# Mutational analysis of a nanobody against a nucleotidyltransferase domain protein

The target is a polymerase beta nucleotidyltransferase domain-containing protein from Pseudomonadota.

Target sequence: MDNTLELLKSALQNMPDLELAVLVGSRATDTARDQSDWDIAIRWQKQLDALARLEQSERLKQKITACSGIHPDRIDLIDMTAARLAMRALIAEEGLILKVDDTLAWFHYLSQTWAELEDYYWRKQHAA

Starting nanobody, numbered sequentially like the target: EVQLVESGGGLVQAGGSLRLSCVASGITISNNILAWYRQPPGNERDWVATIWRDITKYADSVKGRFTVSRDNAKNTLYLQMNSLEPEDTATYYCWDVDVEIWGQGTLVTVSS

In silico complex, binder last:
Amino acid sequence: MDNTLELLKSALQNMPDLELAVLVGSRATDTARDQSDWDIAIRWQKQLDALARLEQSERLKQKITACSGIHPDRIDLIDMTAARLAMRALIAEEGLILKVDDTLAWFHYLSQTWAELEDYYWRKQHAA
Amino acid sequence: EVQLVESGGGLVQAGGSLRLSCVASGITISNNILAWYRQPPGNERDWVATIWRDITKYADSVKGRFTVSRDNAKNTLYLQMNSLEPEDTATYYCWDVDVEIWGQGTLVTVSS
């Protein structure tokens, strides 16, 4: 059995500034090919500025590789705070939770995403 | 004070073997995620192998030739390198993933 997912979870747990990490894409939906990227949606604690976020992203990729053996070129980190509604909905619908620092954070994410999605569809129905 | 100190590097002919050691002090490494990296001359640091409890993982380029192991009584991480090739020439570093410290490195040179 391949331990890669378990080791990936360990890497994410070893990153204390990381609030949420959610696996998305083909590896989350069990449709991955051998060379498929590991698409990981992440959210950092709120006090990081842009430079600090970039530095922490590189540090996180290094931990992921060290723990799991996933090559850095195959790691795609998706910033949840910059993601558009379509991506946020995908994370909520299909995402596999790898780390959640505060369980309320995930529930709030789900609640807000579903509310925004409902509002989006209502506006689309009544547009024009 | 937490330190990792690598040793065992040197000059070896292609096809040869070396055993690297990484001795930890100031921490107990028995449950930590430990990794070996290498930095070939003029290149970036590349992941080589990882050990965590009973789980080991290897980069494709070293699989079958290198073996990572740990002696908890000696607080020491090992890398057994067999069938060495010139492209294995690098400075080898150990890294404790949990506390995020690097060793100073030990140079391995593989001559043809």

All structures, and all gains, losses and neutral effects described here, are computed rather than measured.

## 1. T28S/R53E/D54S

The predicted effect of T28S/R53E/D54S is weaker binding, so the starting design remains the reference. None of these binder residues, T28 in CDR1 or R53 and D54 in CDR2, touches the target consistently. The candidate cannot be placed reliably, and contacts do not explain the decline.

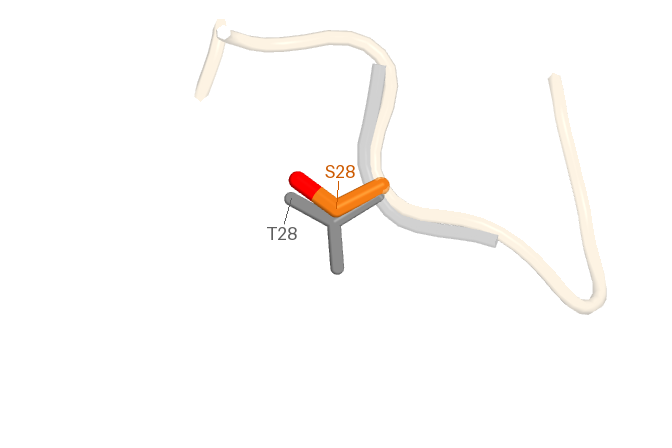
T28S, with no target residue close enough to draw; close-ups show old side chains in gray, new ones in orange and target residues in blue. The close-ups each come from a single predicted structure, whose polar contacts are dashed; some don't hold up in repeat predictions, and the text doesn't count them.

## 2. E100Y

Were the binder to take on E100Y, the predicted result would be reduced binding. E100 in CDR3 forms salt bridges with target R59 and K63, which a neutral tyrosine cannot reproduce. This probably contributes to the loss, although the candidate's pose is uncertain. Glutamate stays.

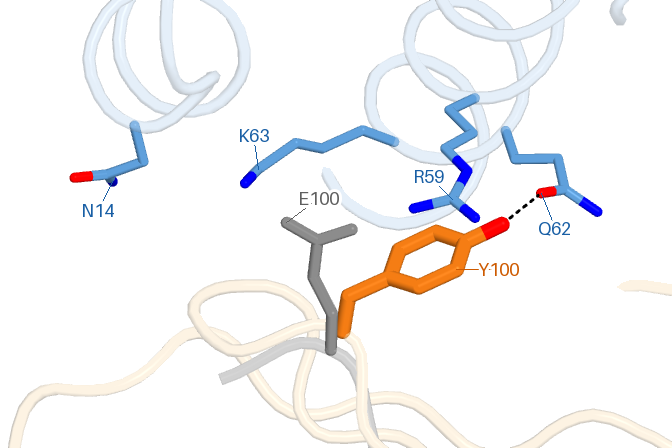
E100Y with target N14, R59, Q62 and K63.

## 3. K57Q

K57Q yields a binder predicted to grip the target far less firmly than the reference, and is dropped. K57 in CDR2 pairs with target D2, hydrogen-bonds to T4 and lies against L7. Glutamine removes the charge and shortens the nonpolar stem, but without a dependable model neither effect can be singled out.

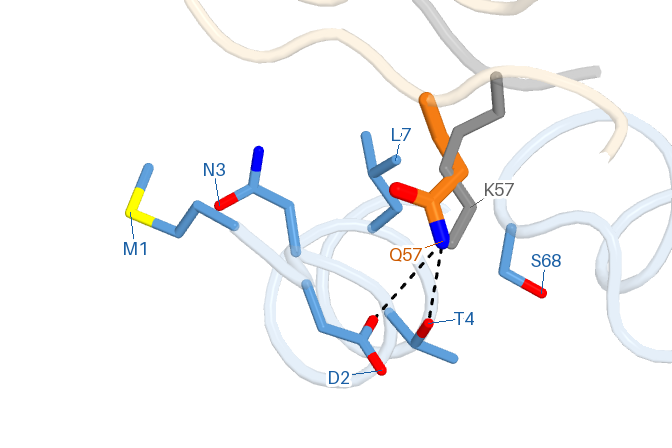
K57Q with target D2, T4, L7 and S68.

## 4. I33V/W95F/D98S

Swapped into the reference, I33V/W95F/D98S leaves predicted binding about the same and is not adopted. In CDR1, V33 preserves the contact with target C67. In CDR3, F95 reaches only target A66, whereas tryptophan also covers Q62 and K63, and position 98 stays peripheral. Framework Y37 loses its hydrogen bond to the target Q62 backbone, yet the combination appears tolerated.

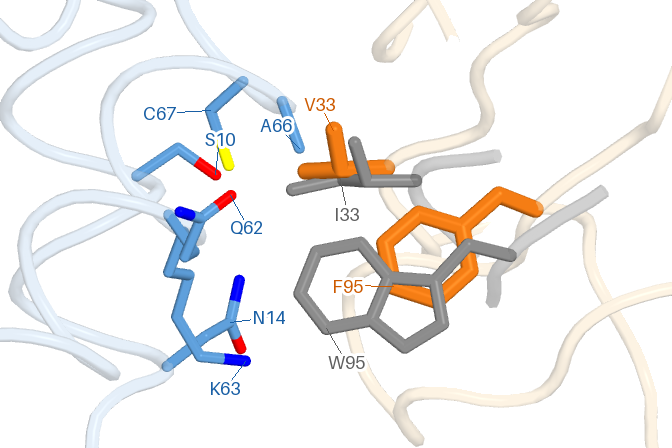
I33V and W95F with target Q62, K63, A66 and C67.

## 5. T50L/W95H

The expected effect of T50L/W95H is much weaker binding. T50 in CDR2 hydrogen-bonds to the backbone of target A66, and binder W95 covers Q62, K63 and A66. Leucine has no hydroxyl, and histidine offers a smaller, more polar ring. Either could matter; no credible pose emerges, and the reference stands.

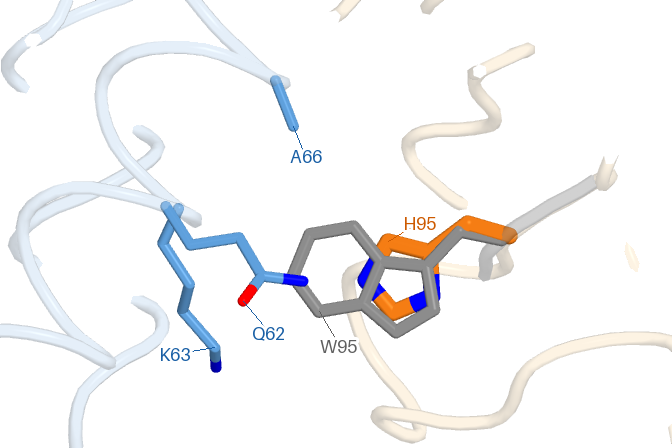
W95H overlaid on the reference pose, with target Q62, K63 and A66.

## 6. W95N/D98E

Adopting W95N/D98E would bring a large predicted loss of binding, so both are discarded. Binder D98 only grazes target N14, while W95 lies across the target helix. Replacing its broad ring with a small amide is the more plausible cause, but the mutations are not separated and the complex is unresolved.

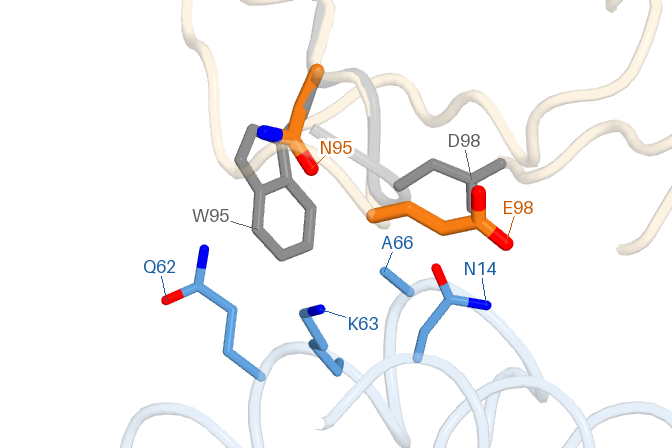
W95N and D98E overlaid on the reference pose, with target N14, Q62, K63 and A66.

## 7. V97A/D98E

V97A/D98E gives a binder expected to hold the target less firmly, and the reference is kept. V97 in CDR3 contacts target K63 and C67 and hydrogen-bonds to K63 through its own backbone. Alanine retains that backbone but offers less nonpolar surface. With no trustworthy pose, a contribution from D98E remains possible.

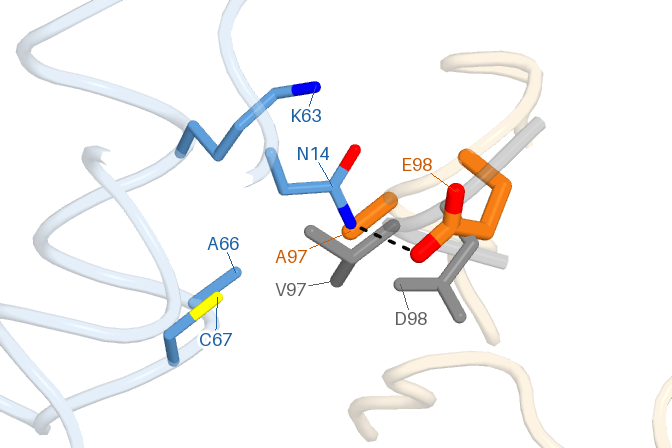
V97A and D98E with target N14, K63, A66 and C67.

## 8. W52V/I55Y/W95Y

Introduced into the reference, W52V/I55Y/W95Y severely impairs modelled binding and is rejected. In CDR2, W52 and I55 both rest on target L7, and I55 also meets N3. The candidate reshapes this hydrophobic patch while altering the ring over target Q62, K63 and A66. Its placement is uncertain, and no single mutation can be blamed.

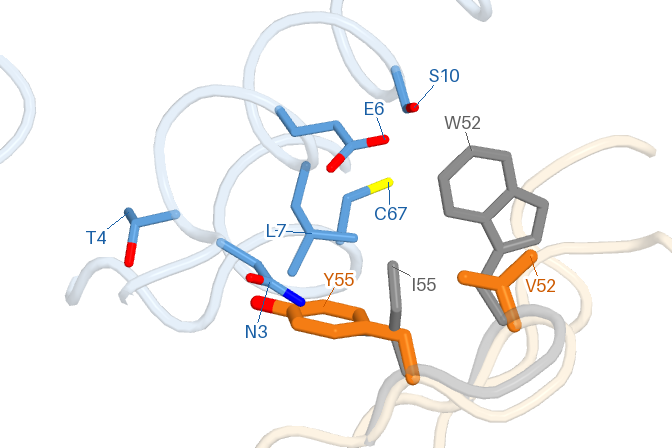
I55Y and W52V overlaid on the reference pose, with target N3, L7, S10 and C67.

## 9. K57L

With K57L, binding is predicted to be neither stronger nor weaker, so lysine stays. Leucine gives up the polar bonds to target D2 and T4, keeps L7 and adds S68, while binder W52 and I55 lose contact with L7. The salt bridge thus seems dispensable when a hydrophobic side chain takes over, which may explain why leucine fares better than glutamine.

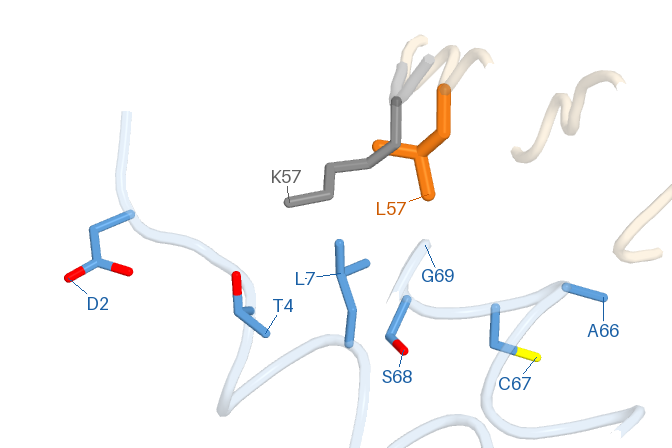
K57L with target D2, T4, L7 and S68.

## 10. W52S

Were the binder to acquire W52S, the computed result would be improved binding, and this candidate becomes the reference. Serine gives up tryptophan's contact with target L7 and makes no persistent contact itself, while binder K57 gains one with target S68. Removing the bulky ring may let CDR2 settle differently, though the contacts explain little of the gain.

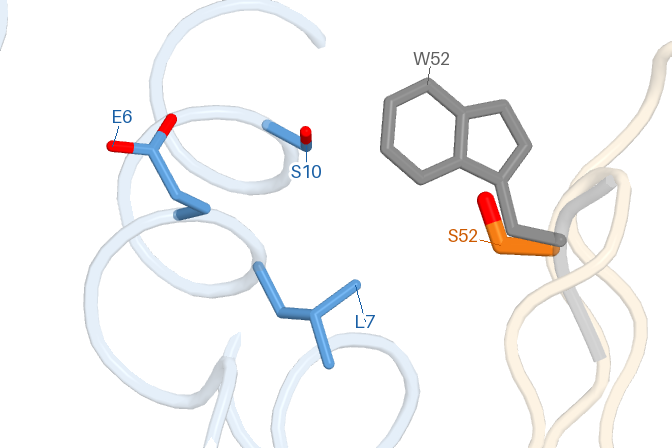
W52S with target E6, L7 and S10.

## 11. T50R/V97Q

T50R/V97Q produces a binder with a far weaker predicted grip than the reference, and is set aside. Binder T50 bonds to the target A66 backbone, and V97 sits against K63. Long, polar replacements may fit poorly so close to the helix, but the model offers no reliable arrangement to confirm this.

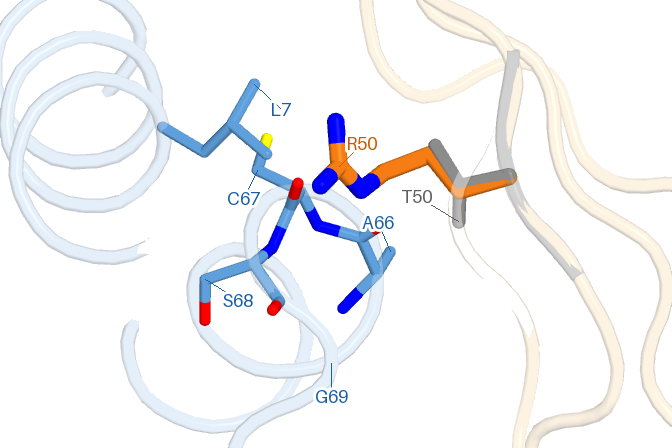
T50R overlaid on the reference pose, with target A66, C67, S68 and G69.

## 12. I33N/S52F

Placed in the reference, I33N/S52F boosts predicted binding, and both mutations are carried forward. N33 keeps the contact with target C67 and adds a hydrogen bond to S10, which isoleucine's side chain cannot make. F52 rests on target L7 and S10, where serine had no stable partner. Binder T50 and V97 also gain contacts, with target C67 and A66 respectively. The benefit cannot be divided between the two mutations.

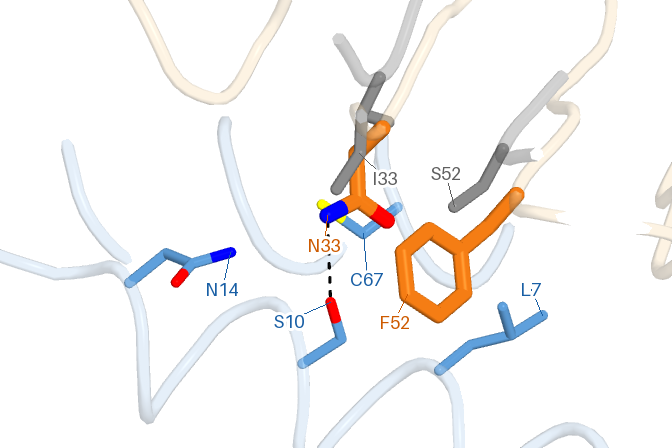
I33N and S52F with target L7, S10, N14 and C67.

## 13. I55H/K57Q

The predicted consequence of I55H/K57Q is much weaker binding, leaving the reference unchanged. Binder I55 contacts target N3, E6 and L7, while K57 bonds to T4 and also touches L7. The candidate has no well-defined pose, but its decline echoes K57Q alone and suggests that L7 prefers nonpolar neighbors.

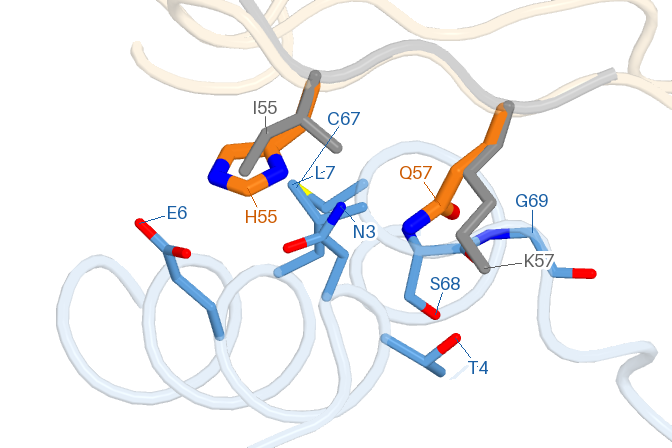
K57Q and I55H overlaid on the reference pose, with target N3, T4, E6 and L7.

## 14. T50I/K57N/V97E

Taking on T50I/K57N/V97E would cause a large predicted loss of binding, and none is retained. The mutations remove the hydroxyl near the target A66 backbone, shorten the side chain reaching T4 and L7, and put a charge where valine meets K63, A66 and C67. Any of these could contribute, and the binding mode is undetermined.

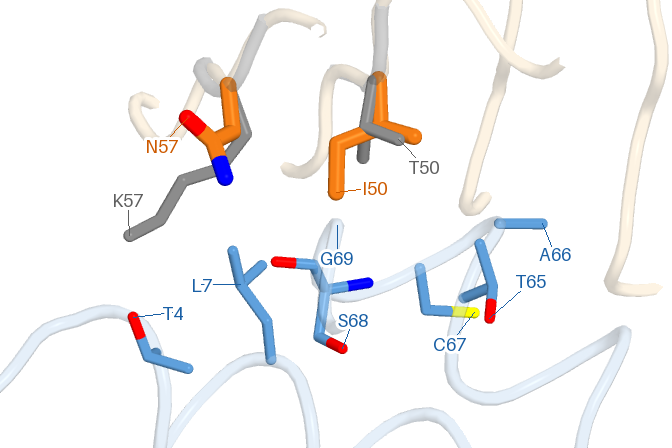
K57N and T50I overlaid on the reference pose, with target T4, L7, A66 and C67.

## 15. T50S/F52S/K57L

T50S/F52S/K57L yields a binder predicted to grip more firmly, and it becomes the reference. S50 keeps threonine's hydrogen bond to the target A66 backbone but sheds its packing. S52 trades contacts with target L7 and S10 for a hydrogen bond to the C67 backbone. L57 leaves target T4 and lies against L7 and S68.

Binder Y37 now bonds to the target Q62 backbone and R53 reaches L7, although N33 loses its bond to S10. The two small serines may allow a closer approach to the helix backbone, but the gain belongs to the set.

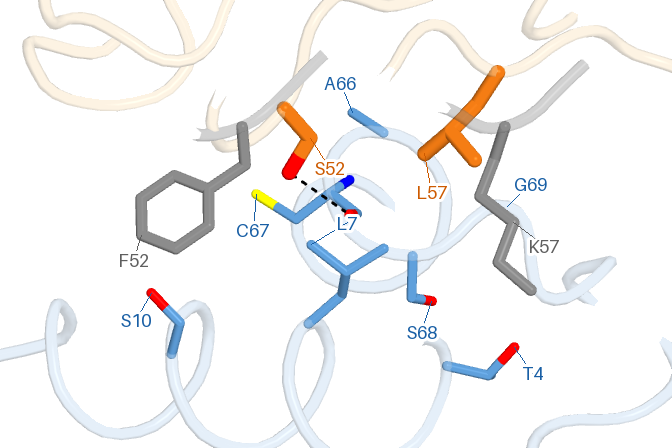
K57L and F52S with target L7, S10, C67 and S68.

## 16. T28S/N33I/L57K

Swapped into the reference, T28S/N33I/L57K sharply impairs computed binding and is not kept. Binder position 28 remains out of contact, and I33 touches target C67 as asparagine does. K57 retains target S68 but loses L7, while binder S52 loses both its bond and its packing with C67. Although I33 and K57 are the starting residues, this combination appears to unsettle the remodelled CDR2 interface.

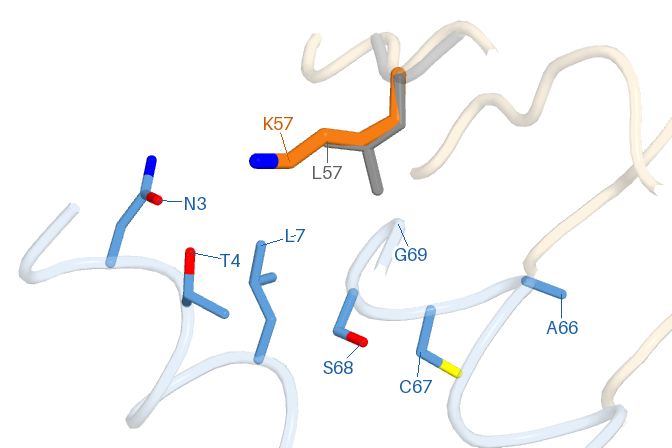
L57K with target T4, L7, C67 and S68.

## 17. S50W/W95M/D98E

The expected effect of S50W/W95M/D98E is far weaker binding, so the reference holds. Tryptophan replaces the small hydroxyl-bearing residue bonded to the target A66 backbone, and methionine removes the ring over Q62, K63 and A66. Binder D98 makes only marginal contacts. Crowding and lost packing are both plausible, but no convincing pose is found.

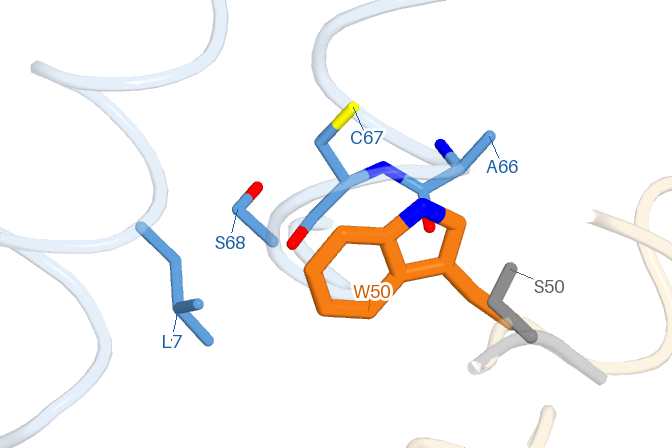
S50W overlaid on the reference pose, with target L7, A66, C67 and S68.

## 18. S52I/E100Y

Were the binder to take on S52I/E100Y, predicted binding would decline, so the reference is retained. I52 still touches target C67 but loses serine's hydrogen bond to its backbone. Y100 contacts target R59 and bonds to Q62, but forfeits both salt bridges. A new salt bridge from binder D98 to target K63 apparently fails to compensate, consistent with the decline for E100Y alone.

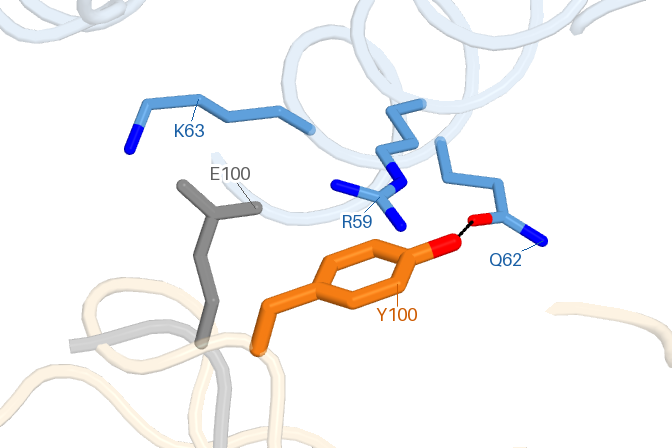
E100Y with target R59, Q62 and K63.

## Final design and target preferences

The best design is candidate 15, which carries I33N/T50S/W52S/K57L relative to the start. Its predicted binding is far better, and its interface is modelled with moderate confidence.

Final sequence: EVQLVESGGGLVQAGGSLRLSCVASGITISNNNLAWYRQPPGNERDWVASISRDITLYADSVKGRFTVSRDNAKNTLYLQMNSLEPEDTATYYCWDVDVEIWGQGTLVTVSS

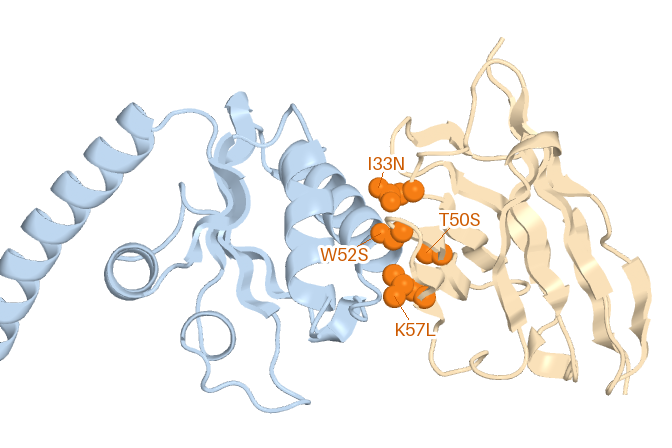
The final complex, with the target in pale blue, the binder in pale orange and side chains that differ from the start as orange spheres.

The predictions favor a binder that covers the target helix from R59 to S68 and the neighboring L7 and S10. In CDR2, they favor small hydroxyl side chains at 50 and 52 for the A66 and C67 backbone, although F52 also appears in an improved candidate. Hydrophobic I55 and L57 suit target L7, and R53 bonds to S10. In CDR1, N33 rests on target C67.

In CDR3, the predictions favor tryptophan at 95, with phenylalanine tolerated in one combination, valine at 97, and glutamate at 100 opposite target R59 and K63. Framework Y37, W47 and W102, never varied, complete the interface.

The clearest substitutions to avoid are K57Q and E100Y, each unfavorable alone. Larger residues at 50, nonaromatic or more polar residues at 95, and polar residues at 55 or 97 also accompany predicted losses, though only in combined mutations.